# Changing a nanobody against a phosphopantetheine-binding protein

The target is a phosphopantetheine-binding protein from Actinomycetes.

Target sequence: MCSGNSTPAAELRRSRRTLLKTERTVMISDSVRAIWCRELQRDDISIDEDFFALGGQSVIMVRIQGAFMEELGVEVPMDQLFLNPTVASISAYIESLGAVTQ

Starting nanobody, numbered sequentially along the chain: QVQLVESGGGPVEAGGSLRLSCAASGRTSSILAMAWFRQAPGKEREFLSVLRWGREAASIADSVKGRFTMSRDPAKITVYLQMNGLKPEDTAVYYCAALGLSDPWNLDEPGSYGDWGQGTQVTVSS

Modelled complex:
Amino acid sequence: MCSGNSTPAAELRRSRRTLLKTERTVMISDSVRAIWCRELQRDDISIDEDFFALGGQSVIMVRIQGAFMEELGVEVPMDQLFLNPTVASISAYIESLGAVTQ
Amino acid sequence: QVQLVESGGGPVEAGGSLRLSCAASGRTSSILAMAWFRQAPGKEREFLSVLRWGREAASIADSVKGRFTMSRDPAKITVYLQMNGLKPEDTAVYYCAALGLSDPWNLDEPGSYGDWGQGTQVTVSS
């Protein structure tokens, strides 16, 4: 599912209405998947699909790295992105840093 | 900055086997992946296999899947290409290549690799 919560305006509109009810939980892997789908220009990416098998290149991963910093607040070194080349594996790496946000 | 030396090529009869080796030296800590390519006379370099450092399993090109396997020596920066069921159309110069962090990451493209060996000739007779 590539259409995860990567659109802050839509999330903010929903959050304004639901501030008095419940907060929606966002998994790191959902955010990572949404970023990958956008940057790889894919409609759907399984969490176990390999970045290189999806046609990934270093320039695409630089954009993903930037999106992780801007949207998730984490800096992921390029060698770790190479070594953890699935949504699942890089999400696990990010969680191991203790950088999980709500 | 990385030196790559292939070995193990030579003449072989059709149906036979060869094991190619590629030893890396120099700035080997910068290597993220090592790959095998081949180039037959009059053809472009063909991707055969890549092993990403830190992974156990290599990716193998469909054209040689089931006949060729790639592996590494866990104790040193050396990769192997085991070639079984060799055919005359496997005759080519076989190249080892290494990819570092600053290279493009299109792993099946020869242009992505910054370091290359000199190649080893494999000649398969019928």

All structures and changes in binding described here are computed predictions, not laboratory measurements.

## Design 1: R55F/W105I

The starting nanobody is the first template, the design on which changes are made and against which they are judged. Its R55, in CDR2, grazes target D50 and P85, while its W105, in CDR3, lies against target F52, Q57, S58, M61, M78 and F82.

Given R55F/W105I, the binder is predicted to bind worse, and the template stays. The variant has no reliable placement on the target. Isoleucine probably cannot cover the surface that tryptophan does, but the effects of the two changes cannot be separated.

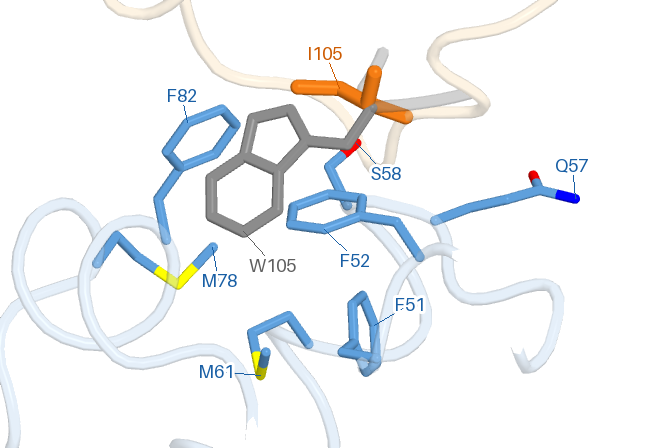
W105I laid onto the template's pose near target F52, M61 and F82, with the old side chain gray, the new one orange and target residues blue. Here and below, any dashes link polar atoms that lie close in one sampled model; some don't hold up in repeat predictions, and the text doesn't count them.

## Design 2: L99T/L107F

Both leucines belong to the binder's CDR3. L99 rests on target F82, and L107 on target F52 and F82.

Against the target, the L99T/L107F variant is predicted to perform worse than the template and is dropped. Its binding geometry is uncertain. Threonine offers less nonpolar surface and phenylalanine needs more room, so either could disturb the fit around target F82.

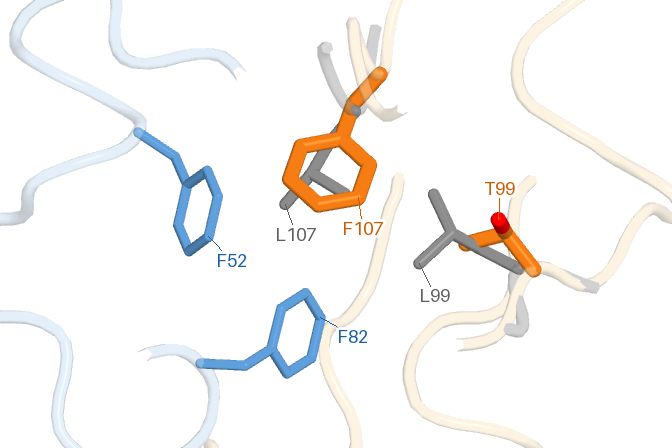
L99T and L107F beside target F52 and F82.

## Design 3: W105F

Binder W105 spans target F52, Q57, S58, M61, M78 and F82. Phenylalanine keeps the position aromatic, with one ring in place of two.

If the binder undergoes W105F, the complex is expected to form less readily, so tryptophan stays. No dependable pose emerges. Aromatic character alone seems insufficient, and the size and shape of the indole probably matter.

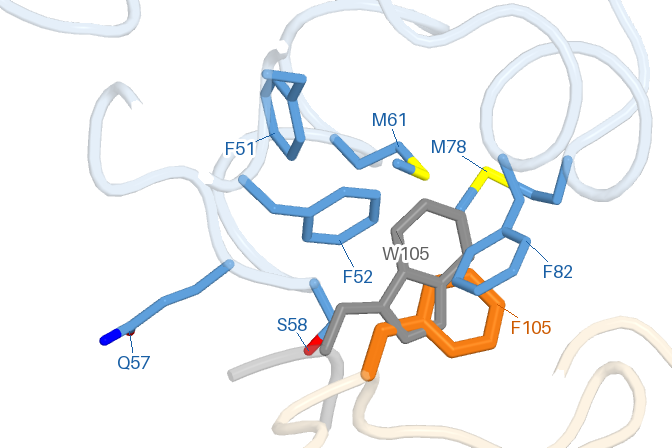
W105F among target F51, F52, Q57, S58, M61, M78 and F82.

## Design 4: P104L

P104, in the binder's CDR3, only brushes target S58. Leucine frees the backbone from proline's ring and adds nonpolar bulk.

Introduced into this binder, P104L is a neutral change for predicted binding, and the template keeps proline. Leucine makes the same glancing contact with target S58, which suggests that neither side chain contributes much.

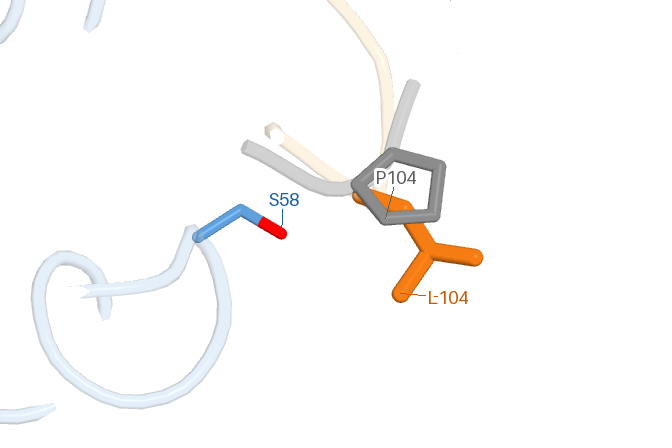
P104L next to target S58.

## Design 5: W105K

This change puts a flexible, positively charged chain where binder W105 meets target F52, M61, M78 and F82, along with the polar Q57 and S58.

The computed outcome of W105K is negative for binding, and the template stands. The variant cannot be placed with confidence. Lysine is probably a poor match for this largely nonpolar patch and, like isoleucine and phenylalanine, lacks the breadth of tryptophan.

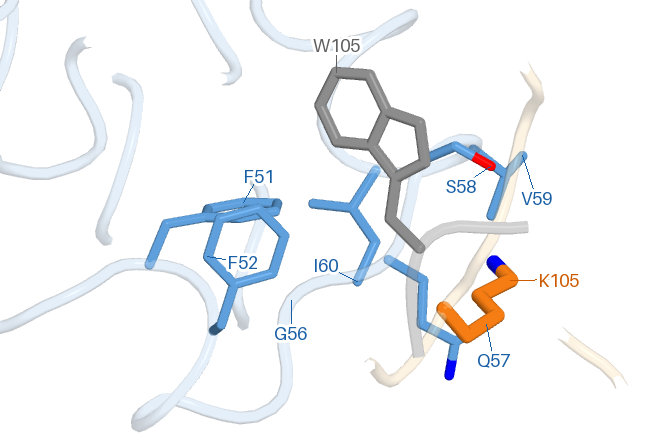
W105K laid onto the template's pose, with target F51, F52 and G56 through I60.

## Design 6: N106Q

N106, in the binder's CDR3, just reaches target Q57. Glutamine has the same amide on a chain one carbon longer.

Carrying N106Q, the binder is predicted to attach more firmly, and this design becomes the template. Q106 now lies against target Q57. In this setting, the extra reach plausibly turns a marginal contact between polar side chains into a steady one.

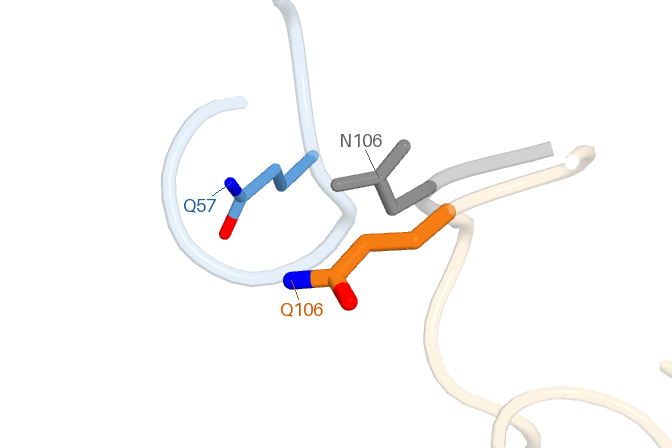
N106Q beside target Q57.

## Design 7: R52L

Binder R52, in CDR2, forms a salt bridge with target D50 and leans on target F52 and F82. Leucine is shorter and uncharged.

If the binder is given R52L, it is expected to bind far worse, so arginine stays. The prediction settles on no clear pose. Arginine probably suits this spot because it can both pair with an acid and lie along aromatic rings, whereas leucine can do only the latter.

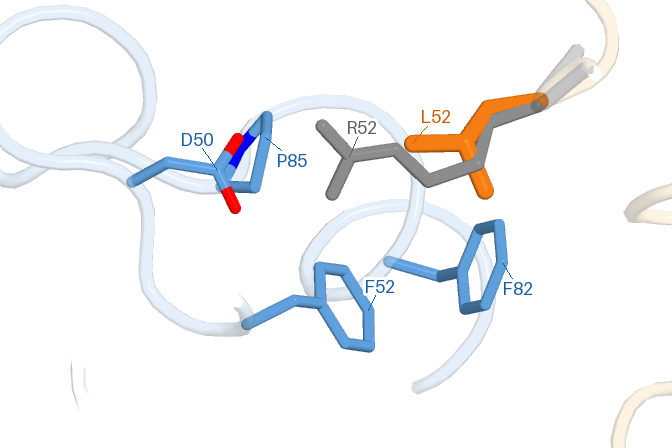
R52L laid onto the template's pose, with target D50, F52, F82 and P85.

## Design 8: L32G

L32, in the binder's CDR1, sits against target F82. Glycine removes the side chain altogether.

In the prediction, the L32G variant performs far worse than the template and is discarded. Its position on the target is unresolved. Lost nonpolar contact with target F82 is a likely cause, and glycine may also loosen the loop.

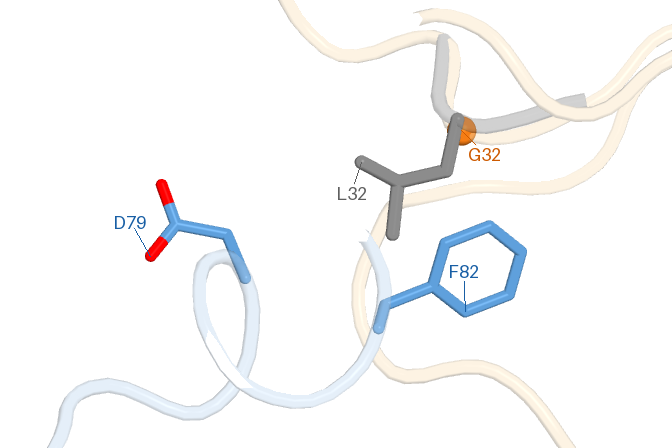
L32G laid onto the template's pose near target D79 and F82.

## Design 9: L32Y/D103N

Binder L32, which touches target F82, now becomes a larger, aromatic residue. In CDR3, binder D103, in faint contact with target S58, loses its charge.

With L32Y/D103N, the complex is predicted to form far more readily, and both changes join N106Q in the template. Y32 reaches target D79 and L83 as well as F82, and binder L101 gains contact with target F82. N103 has no lasting contact with the target. The tyrosine ring's wider coverage of this helix is an attractive explanation, although removing the charge at binder position 103 could also contribute.

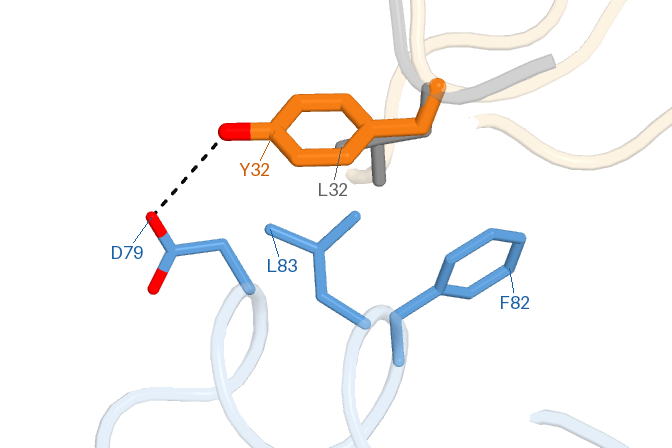
L32Y with target D79, F82 and L83.

## Design 10: W53K

W53, in the binder's CDR2, hardly meets target L83 despite its bulk. Lysine is slimmer and more flexible.

Introduced into the template, W53K is an improvement for predicted binding and is carried forward. K53 settles against target L83. Its hydrocarbon stem may follow the leucine's surface more easily than a rigid indole can, while leaving the charged tip in water.

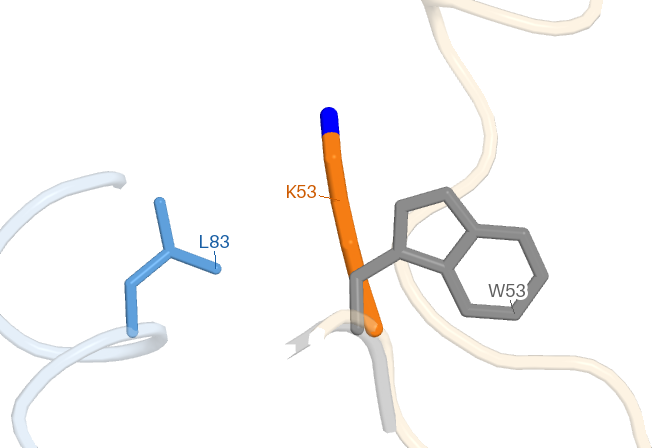
W53K beside target L83.

## Design 11: Y32L/P104D

Binder Y32, which covers target D79, F82 and L83, returns to leucine. Binder P104, at the fringe of target S58, becomes aspartate.

Computed against the template, Y32L/P104D is strongly negative for binding and is not kept. L32 touches only target F82, and D104 still just skims target S58. Target F82 loses its contact with binder L101 and gains one with binder L107. Reduced coverage of the helix is a likely cause, but a cost from the aspartate cannot be excluded.

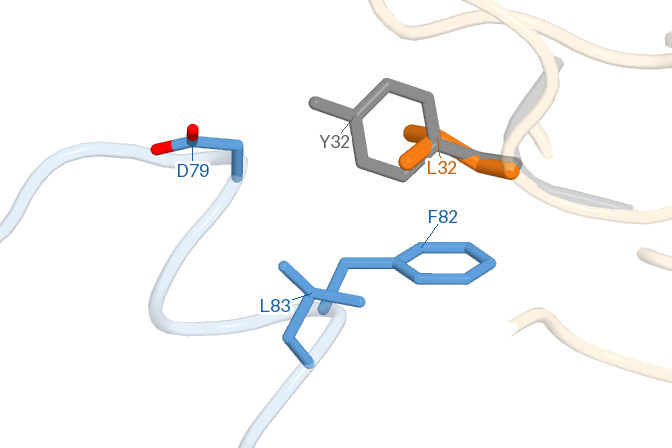
Y32L with target D79, F82 and L83.

## Design 12: Q106N

Binder Q106 rests against target Q57. This change restores the original asparagine in a template that has since acquired L32Y, W53K and D103N.

Carrying Q106N, the binder is expected to attach about as firmly, and the template retains glutamine. Asparagine now also sits against target Q57. The intervening changes may position the loop so that the shorter amide suffices, a reminder that the value of a change can depend on the rest of the binder.

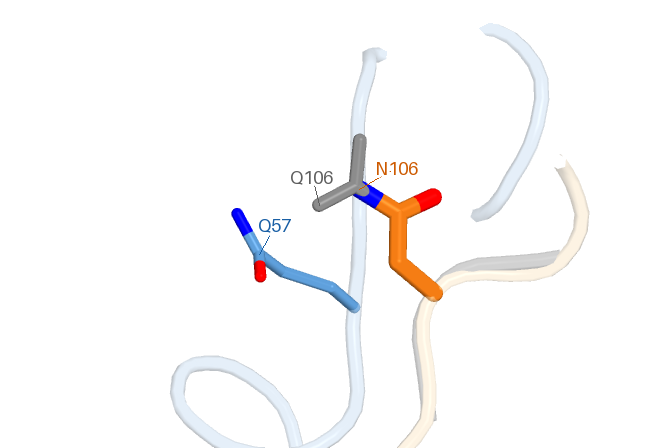
Q106N beside target Q57.

## Design 13: L101V

L101, in the binder's CDR3, contacts target D79 and F82. Valine is also nonpolar, but it is shorter and branches closer to the backbone.

Given L101V, the binder is predicted to bind far worse, so leucine stays. The binder shifts on the target, leaving V101 in only slight contact with target I28. Leucine's reach may be needed to hold CDR3 in place against the helix bearing target F82.

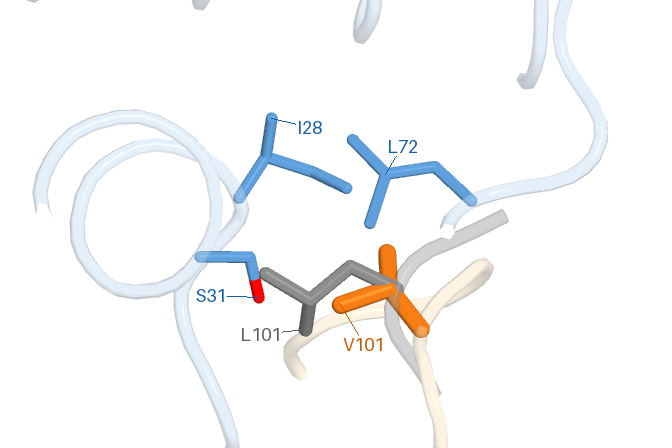
L101V with the template laid onto the variant's pose, near target I28, S31 and L72.

## Design 14: L99I

Binder L99 lies against target F82. Isoleucine has the same atoms, with the branch moved next to the backbone.

Against the target, the L99I variant is modelled as performing far worse than the template and is set aside. No trustworthy pose is available to show why. Since size and hydrophobicity hardly change, shape is the likely issue, either against target F82 or within the binder's own loop.

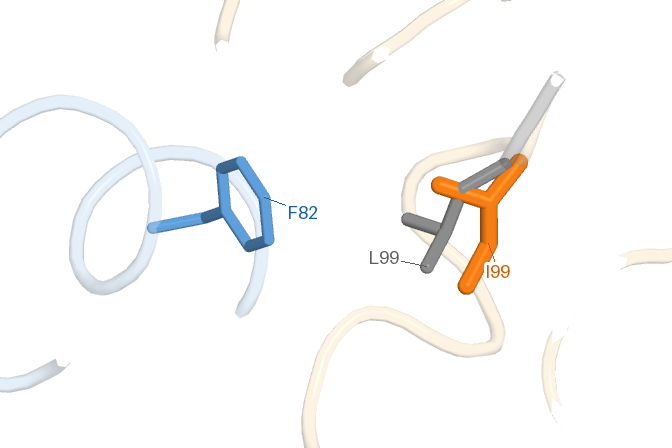
L99I laid onto the template's pose beside target F82.

## Design 15: R52L

R52L is now made in the template carrying L32Y/W53K/D103N/N106Q. Here too, binder R52 pairs with target D50 and lies along target F52 and F82.

If this binder undergoes R52L, its complex is predicted to form less readily, and arginine is retained. Leucine keeps both aromatic contacts, but the salt bridge disappears and binder L99 loses touch with target F82. This suggests that arginine supplies more than packing. The penalty is smaller than in design 7, perhaps because the rest of the interface now holds the binder more securely.

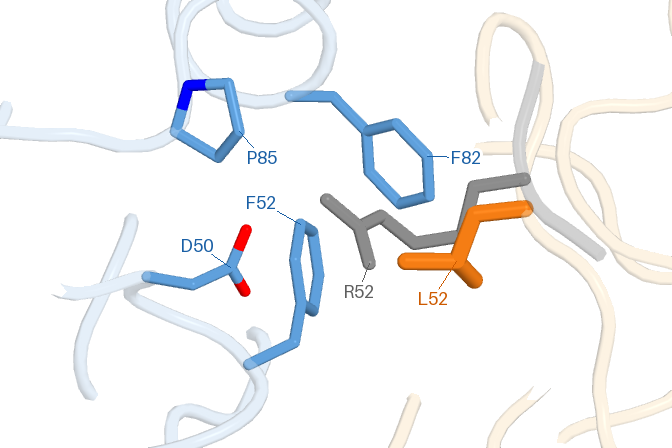
R52L with target D50, F52, F82 and P85.

## Design 16: Y32L/Q106N

Two binder positions return to their starting residues: Y32, which meets target D79, F82 and L83, and Q106, which meets target Q57.

Introduced together, Y32L/Q106N is a large setback for predicted binding, and the template stands. L32 touches target F82 and L83 but misses D79, and N106 only grazes target Q57. Binder L101 picks up target M78, and binder L107 picks up target F82. Because Q106N alone is neutral in design 12, losing the tyrosine is probably the main cause, though the two changes may interact.

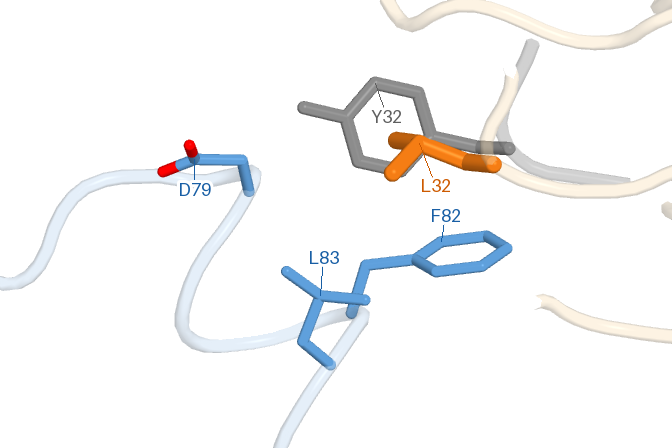
Y32L beside target D79, F82 and L83.

## Design 17: L107F

In the current template, binder L107 rests on target F52 alone. Phenylalanine places a larger, flat ring beside that aromatic residue.

The computed outcome of L107F is negative for binding, so leucine stays. F107 reaches both target F52 and F82, but binder L99 loses its contact with F82. The ring may disturb the packing around it, so a residue that touches more of the target need not improve the interface as a whole.

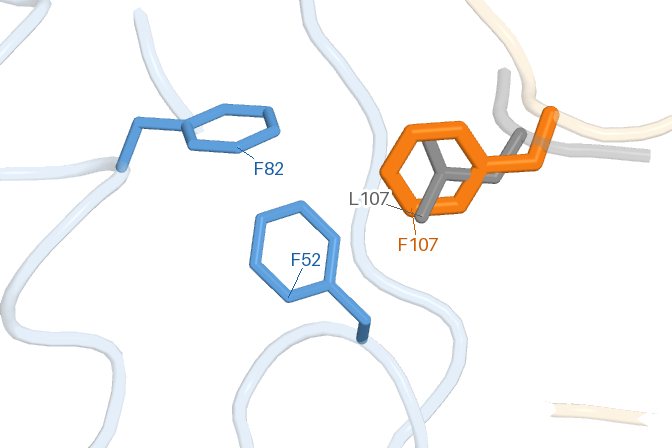
L107F with target F52 and F82.

## Design 18: R55M/L107F

In this template, binder R55 forms a salt bridge with target D50, and binder L107 contacts target F52. Methionine keeps much of arginine's length without its charge.

Carrying R55M/L107F, the binder is expected to attach less firmly, and neither change is kept. M55 scarcely reaches target D50, while F107 again meets target F52 and F82. Since L107F is already unfavorable alone, the cost of losing this salt bridge remains unclear.

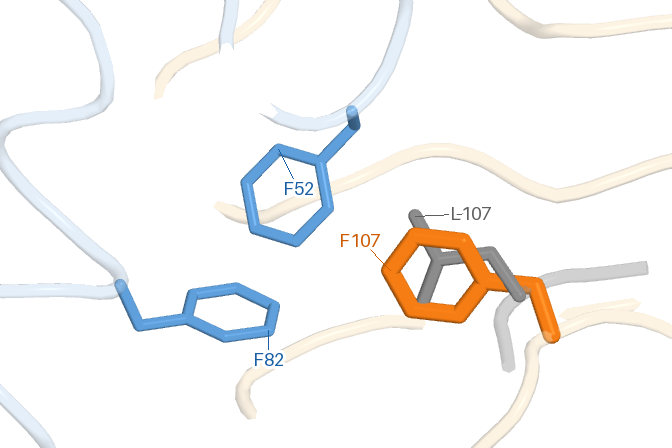
L107F beside target F52 and F82.

## Design 19: L107N

Binder L107, lying on target F52, becomes asparagine, which is roughly similar in shape but polar.

If the binder is given L107N, it is predicted to bind far worse, and the template is unchanged. No bound arrangement is predicted with confidence. An amide against a phenyl ring would probably give up hydrogen bonds to water for little return. Taken with L107F, this points to a need for a nonpolar side chain of moderate size.

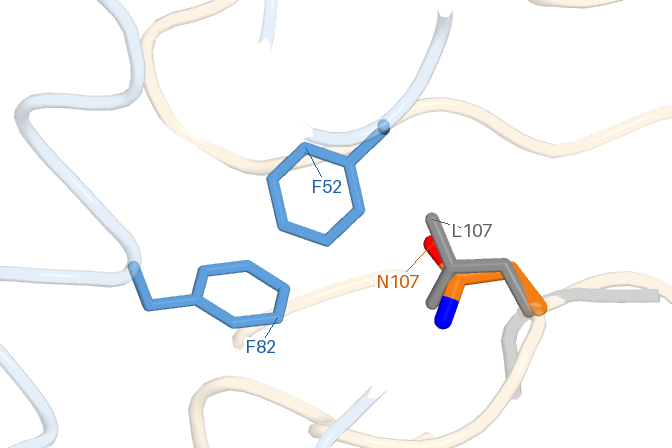
L107N laid onto the template's pose near target F52 and F82.

## The resulting design: L32Y/W53K/D103N/N106Q

The best design overall is design 10, which also carries the changes from designs 6 and 9. It is predicted to bind far better than the starting nanobody, and its interface is modelled with confidence.

Final sequence: QVQLVESGGGPVEAGGSLRLSCAASGRTSSIYAMAWFRQAPGKEREFLSVLRKGREAASIADSVKGRFTMSRDPAKITVYLQMNGLKPEDTAVYYCAALGLSNPWQLDEPGSYGDWGQGTQVTVSS

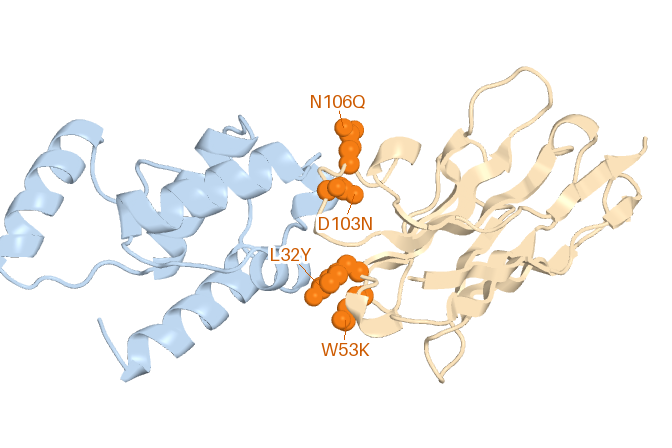
The whole final complex, with the target pale blue, the binder pale orange and the side chains of L32Y/W53K/D103N/N106Q as orange spheres.

## What this target wants from a binder

The predictions favor closely fitted nonpolar contact around target F52 and F82. Tryptophan at binder position 105 spans both rings along with target Q57, S58 and M61, and its backbone hydrogen-bonds to S58. Leucines complete this surface, with binder L99 on target F82, binder L101 on target D79 and F82, and binder L107 on target F52. From CDR1, a tyrosine at position 32 extends the coverage across target D79, F82 and L83.

At the edge of this patch, the predictions favor arginine at binder position 52, which combines packing with a salt bridge to target D50. Binder R55 pairs with the same acid, though its contribution is never isolated. Lysine is preferred to tryptophan at binder position 53, beside target L83. In the final design, either glutamine or asparagine at binder position 106 serves against target Q57. Binder position 104 tolerates leucine in the starting nanobody.

The changes to avoid, according to the predictions, are phenylalanine or lysine at binder position 105, leucine at 52, and a smaller side chain at 32. The binder's CDR3 leucines also resist the replacements tried: isoleucine at 99, valine at 101, and phenylalanine or asparagine at 107 all weaken predicted binding. Around these target rings, the shape of a side chain appears to matter as much as its nonpolar character.